# Nanobody design against a class I SAM-dependent methyltransferase

Target, a class I SAM-dependent methyltransferase: MEQRTRAGYAGTGPGAITPDGCAVELYARLPVGSEPDVIAGAVPAGARILELGCGVGRMTHALLERGFEVTAVDESPEMLERVRGARTICGQVERLDLGETFDVVLLASFLVHAGDPEVRRGMLRTCVRHLAEGGCVLIQREGADYHTNVPRQRVDPAGFTVRIVSVEAVGDGVDSVYAEYEFPDATWTQTFRSRPLTPEQFETALAEEGLRVDRYLTEDGIWVRAVPVG

Starting nanobody: QVKLQESGGGLVQPGESLTLSCAVSVRDFSLYDFGWYRQAPGKQREMVASISYSGKTGYLDSVKGRFTVSRDNTKNTVKLQMNSLKPEDTAIYYCNAGYSALPPGYDYWGQGTQVTVSS

Modelled complex:
Amino acid sequence: MEQRTRAGYAGTGPGAITPDGCAVELYARLPVGSEPDVIAGAVPAGARILELGCGVGRMTHALLERGFEVTAVDESPEMLERVRGARTICGQVERLDLGETFDVVLLASFLVHAGDPEVRRGMLRTCVRHLAEGGCVLIQREGADYHTNVPRQRVDPAGFTVRIVSVEAVGDGVDSVYAEYEFPDATWTQTFRSRPLTPEQFETALAEEGLRVDRYLTEDGIWVRAVPVG
Amino acid sequence: QVKLQESGGGLVQPGESLTLSCAVSVRDFSLYDFGWYRQAPGKQREMVASISYSGKTGYLDSVKGRFTVSRDNTKNTVKLQMNSLKPEDTAIYYCNAGYSALPPGYDYWGQGTQVTVSS
């Protein structure tokens, strides 16, 4: 047995697939979108950024192009092999302790919606541990109807279709989400666990770990700037 | 909240043109990708045209060369120019907004506008 998948997670399709069902080749093909512009508008120019869960570095590379200094963390060595121009660290986000601080800690890709609350708490502690005085945490949340607007699909202008095929409750406020990514030459699937969080639940989770929302950066509440309480 | 309102539908003859417009109520219009989808009676909703936040476009093969999608970031509008209309283009047309592919985030939809091309 080379590697076990994480319980409740799966992935299919060509190439290496991480324990949480993420296909490395798929993620290397995905466009970065407008998220780097949201991040850049919320932080000082040239900020030192700790990126938690960087994957293949799509966001990493976009931030480097904008003049930020990025330290990129992912648990998958196969993902990190694709990262260029940034310091990389292979490790679990929820356990990371670098002994240093950053102007910005980035917790994207819906990581805050981890089904296991202890994993979420660990990730938030990692954010606080690595935050310099006057710094901020940037968090990407699921939108309000992420788990209810199902099935859904969208055709990306780059020529692929992404689908949320089904969402199924699996207990304790956690859903199993089944997604498909269809390209002309390949199809990937991913099953993952996600805990929906109302704004109240999200803000409570932050407060438990010493953070508060400074502001919601986008009208739909998906991007959030958080700061230490006090 | 993101709100979309389509207009410009109607009844036309084959070969004629229509321009659909989508008025988008959102603070940061330029961050969104947009699409036009259509649904004919008894068929699944299908993407017709899309335009990314950076202006890259995509089209359903059957409309390529006849339809053009555009966006105006100053007026917060998305348009679909439909030329050389055929009876097969008869459908309700929906404006859609979302972020790019990562992770499949949102889907904001208008209520739709009817396009009917007489046979």

All structures, and all effects on binding, are computed rather than measured.

## Round 1

Nanobody Y53 rests on target G33 and S34, hydrogen-bonding to G33, while I51 and S100 only graze the target. What does I51Y+Y53H+S100P do?

It is predicted to be very damaging, so the starting design remains the baseline. No reliable complex emerges, leaving no contacts to interpret, though proline might distort the CDR3 loop.

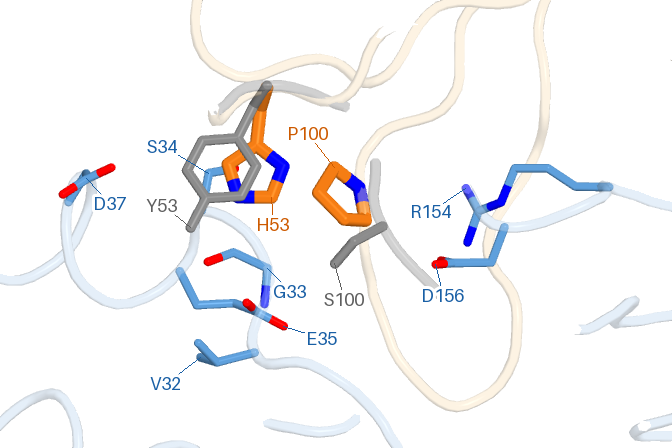
Y53H and S100P near target G33, S34 and D156, with old side chains gray, new ones orange and target residues blue. Throughout, dashed lines are the polar contacts of just the one model drawn; the text counts only contacts that most of the models share.

## Round 2

Binder L31 touches target S34 and V38, S100 contributes little, and P103 lies against target F110. How does L31Y+S100L+P103T fare?

The variant is predicted to bind more weakly. Y31 additionally reaches target T218, but L100 finds little contact and T103 scarcely meets F110. Reduced packing may be responsible, along with binder D33 losing its salt bridge to target R154.

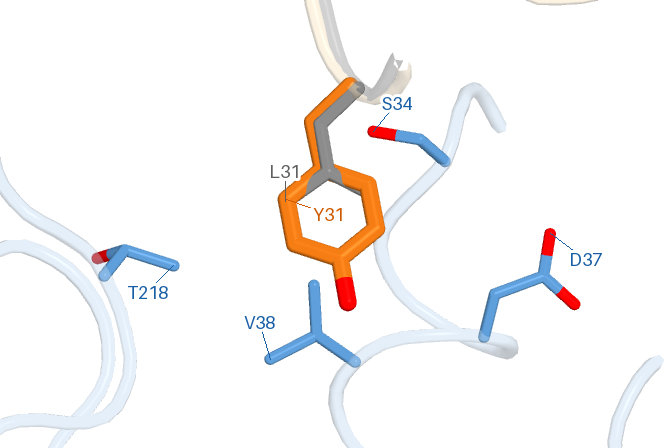
L31Y beside target S34, V38 and T218.

## Round 3

What follows from R27L+L31G+Y106D, when R27 contacts target L217 and E219, L31 covers target S34 and V38, and Y106 meets target G143, Y146 and I222?

Tighter binding is predicted, and this becomes the baseline. Hydrogen bonds to E219, S34 and G143 survive, and binder L102 gains one to target S109. Smaller side chains may let CDR3 settle better.

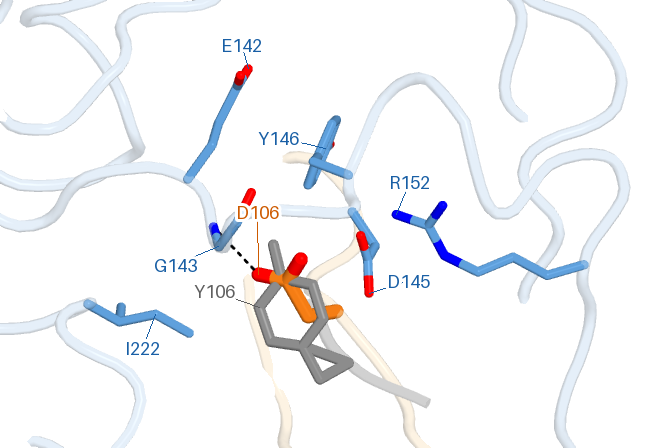
Y106D near target G143, Y146 and I222.

## Round 4

Binder D33 touches target P157, P104 nestles among target V162, I164, A179 and Y181, and D106 bonds to target G143. What about D33Y+P104N+D106Y?

Predicted binding is much weaker. The pose shifts: Y33 bonds to target R154, N104 to target E142, and Y106 lies on target D145 and Y146. Polar asparagine probably suits proline's hydrophobic pocket poorly.

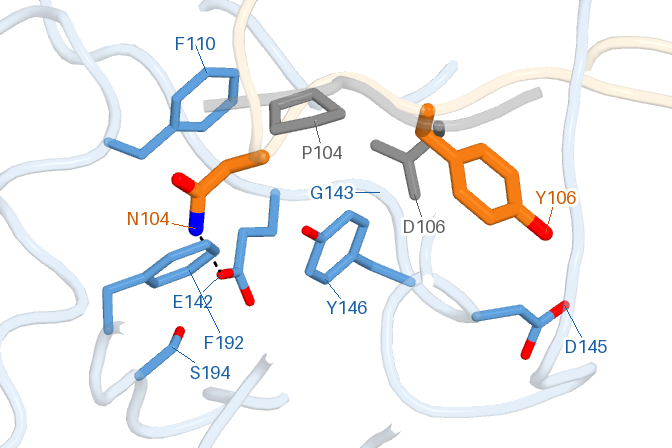
P104N and D106Y near target F110, E142 and Y146.

## Round 5

In CDR3, S100 bonds to target D156, L102 contacts target Y27, L30, R58 and Y181, and P103 meets target F110 and F192. What is expected of S100N+L102D+P103L?

These mutations are predicted to be severely damaging. Without a dependable pose, the cause is uncertain, but burying aspartate in leucine's largely hydrophobic site is plausibly costly.

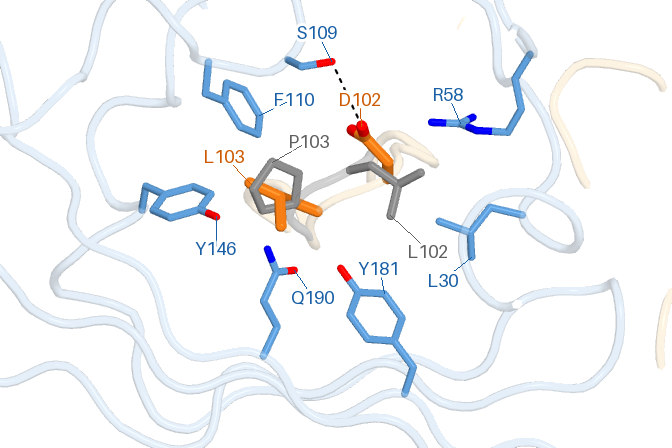
L102D and P103L near target L30, F110 and Y181.

## Round 6

Binder Y99 and D106 both touch target I222, and D107 pairs with target R152. How does Y99R+D106Y+D107E compare?

It is predicted to bind far more weakly. R99 and E107 form salt bridges to target D220 and R154, respectively, and Y106 meets target D145. However, binder A101, L102 and P104 lose contacts, suggesting that the new charge pairs cannot compensate for a loosened loop tip.

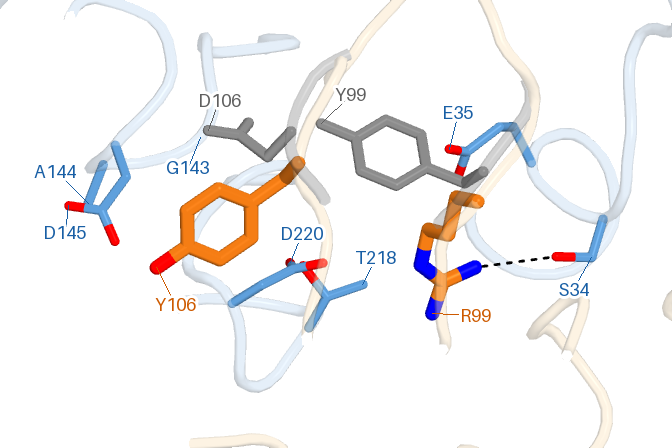
D106Y and Y99R near target S34, G143 and D220.

## Round 7

What happens with D33Y+N96Q+S100M, given that D33 touches target P157, N96 brushes target R154, and S100 contacts target P31 and D156?

Modelled binding falls sharply. Y33 and Q96 gain nothing, while M100 trades the D156 hydrogen bond for packing against target L30 and G33. Binder Y99 also loses its backbone bond to R154, so missing polar anchors may matter.

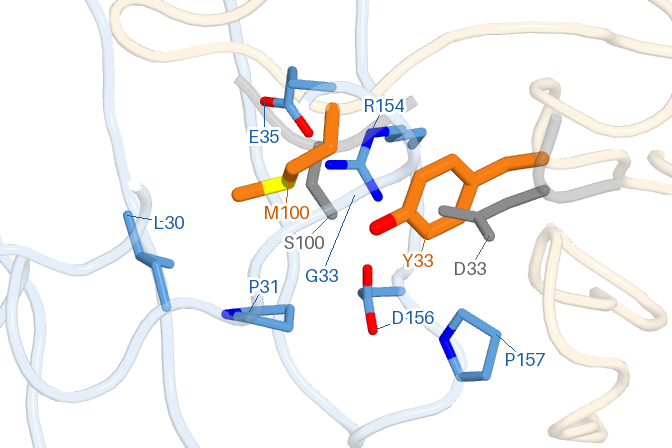
S100M and D33Y near target L30, D156 and P157.

## Round 8

Binder G31 bonds through its backbone to target S34, and S100 still contacts target P31 and D156. What does G31I+S100F bring?

The pair is predicted to be advantageous and is carried forward. I31 adds target V38, and F100 lies against target L30, P31 and R58. Added packing at either site may outweigh the hydrogen bonds lost.

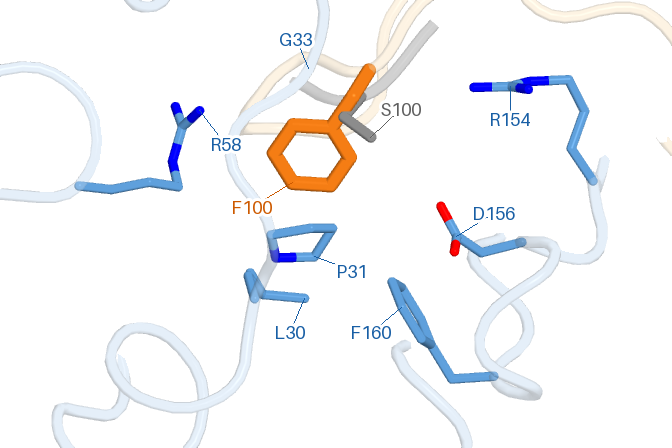
S100F beside target L30, P31 and R58.

## Round 9

Binder A101 touches target F110, P104 occupies the pocket by target I164, and D106 bonds to target G143 and Y146. Where does A101L+P104I+D106S lead?

Much weaker binding is predicted. The nanobody cannot be placed reliably, so contacts offer no explanation. Extra bulk and the loss of proline's rigidity may disrupt the loop.

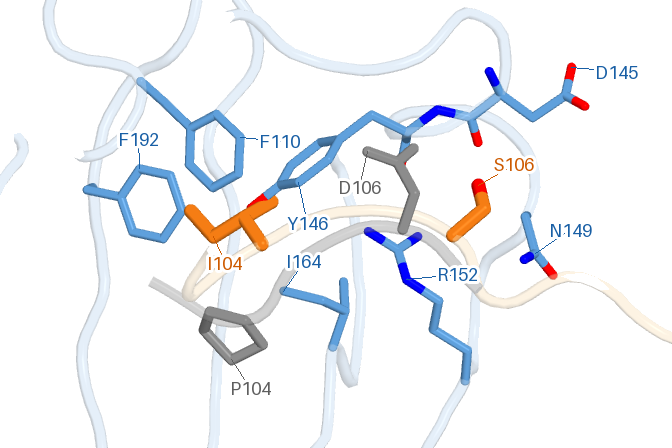
P104I and D106S, overlaid on the baseline pose, near target Y146 and I164.

## Round 10

How does Y53H+L102I+P103I perform, where Y53 meets target G33, L102 bonds to target S109, and P103 touches target S109, F110 and F192?

It is predicted to be highly damaging. H53 keeps its contacts, I102's backbone bond switches to target Y181, and I103 loses S109. Replacing proline may alter the loop's shape even though hydrophobic contact persists.

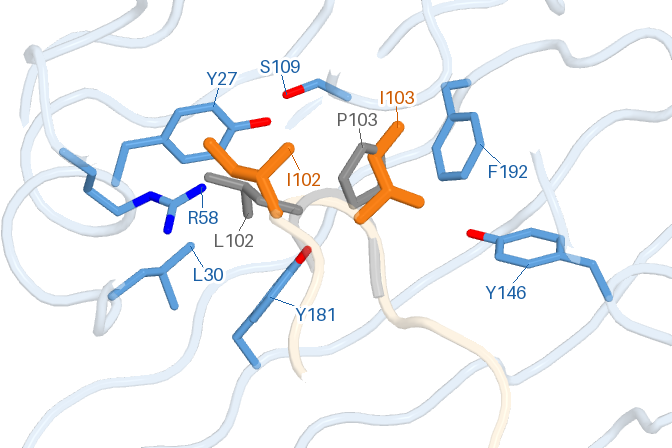
L102I and P103I near target S109, Y181 and F192.

## Round 11

Binder V26 touches target E219, I31 contacts target S34 and V38, and CDR2's G58 hardly reaches target P157. What comes of V26F+I31L+G58L?

This design is predicted to bind more tightly and becomes the baseline. F26 only skims E219, but L31 adds packing against S34, and L58 against P157. The leucines seem the likelier contributors, though neither is tested alone.

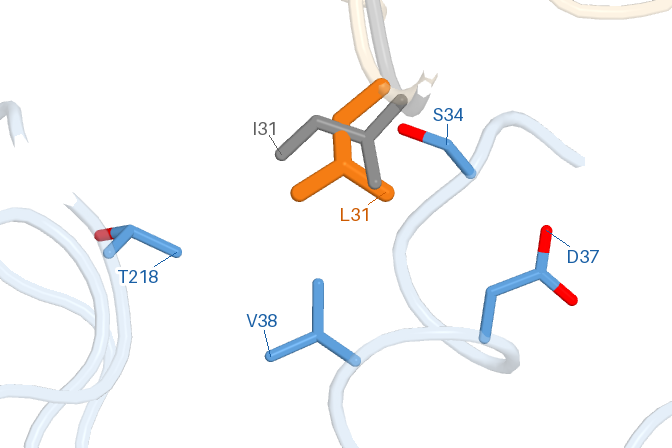
I31L beside target S34 and V38.

## Round 12

Binder Y32 bonds to target D220, K56 grazes target P157 and A158, and L102 sits among target Y27, L30 and Y181. What about Y32S+K56R+L102I?

The set is predicted to be tolerated, with binding about level, and the baseline stays. S32 loses contact, R56 rests on P157 and A158, and I102 exchanges Y181 for target R58 while keeping the bond to target S109. Gains and losses may cancel.

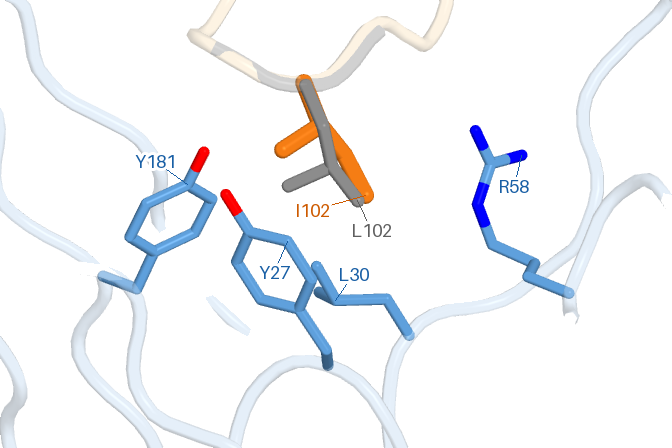
L102I among target Y27, L30, R58 and Y181.

## Round 13

With binder L58 against target P157 and G98 just brushing target R154, what does L58Y+G98D do?

Predicted binding drops steeply. Y58 extends to target V155 and G159, and D98 forms a salt bridge with R154. Binder D33 and Y99 lose their bonds to that arginine, suggesting competition for one partner.

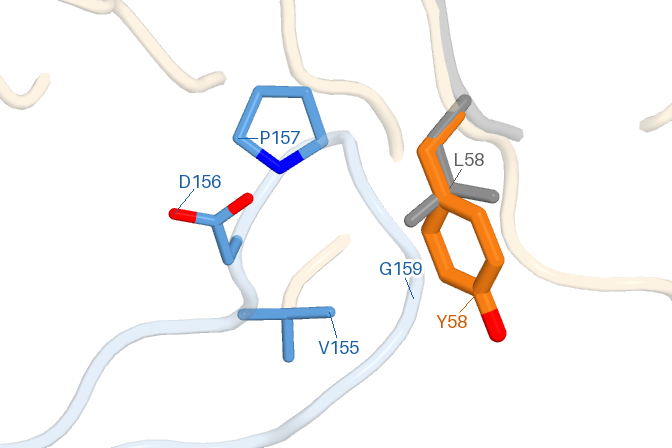
L58Y near target V155, P157 and G159.

## Round 14

Binder D33 and Y99 both bond to target R154, and L58 touches target P157. How does D33Y+L58S+Y99P turn out?

The variant is predicted to bind much more weakly. S58 still reaches P157, but Y33 replaces a salt bridge with a hydrogen bond, and P99 loses the backbone bond. Binder F100 leaves target L30 and R58, perhaps because proline reshapes the loop.

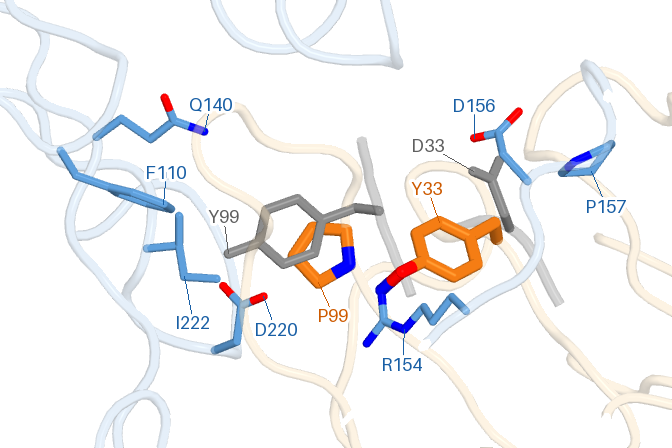
D33Y and Y99P near target F110, R154 and I222.

## Round 15

Binder L27 and Y108 lightly touch target D220, while D106 bonds to target G143. What is the effect of L27Q+D106Y+Y108H?

It is predicted to be strongly damaging. Q27 gains a backbone bond to target E219, H108 has no stable contact, and Y106 lies against target G143 and I222 without the hydrogen bond. That loss may contribute.

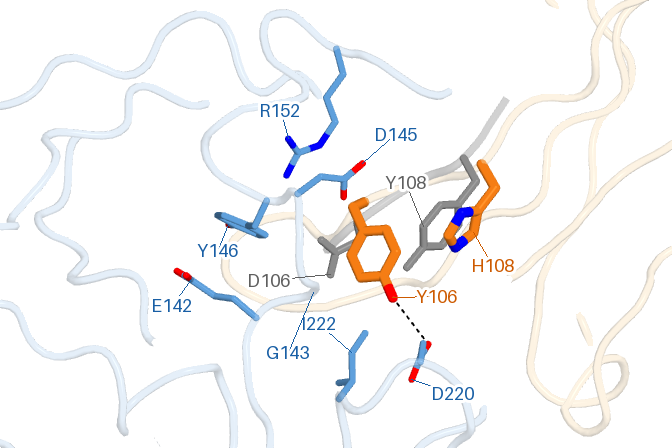
D106Y and Y108H near target G143, D220 and I222.

## What the predictions favor

The best design comes from round 11. It carries V26F+R27L+G58L+S100F+Y106D and is predicted to bind far more tightly than the start.

Final nanobody: QVKLQESGGGLVQPGESLTLSCAVSFLDFSLYDFGWYRQAPGKQREMVASISYSGKTLYLDSVKGRFTVSRDNTKNTVKLQMNSLKPEDTAIYYCNAGYFALPPGDDYWGQGTQVTVSS

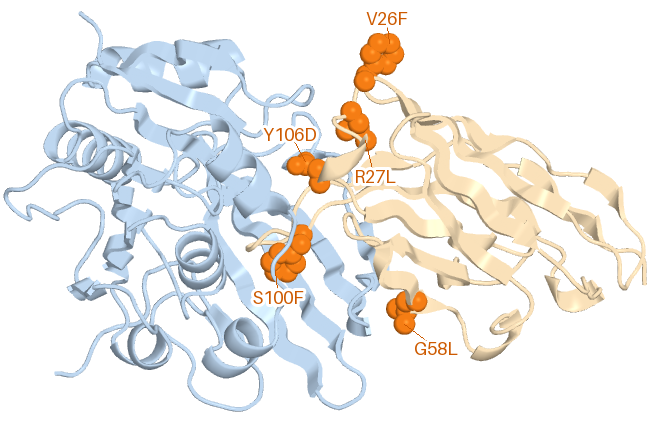
The final complex, with the target pale blue, the binder pale orange and mutated side chains as orange spheres.

The predictions favor a hydrophobic CDR3 tip: aromatic F100 against target L30 and P31, leucine or possibly isoleucine at 102, and prolines at 103 and 104 against target F110 and I164. They also favor polar anchors, with D106 bonded to target G143, and D33 and the Y99 backbone to target R154. Leucines at binder positions 31 and 58 cover target V38 and P157.

They disfavor replacing either tip proline, placing aspartate at binder position 98 or 102, and placing tyrosine at 33 or 106. Because mutations always come in groups here, each single-position preference remains an inference.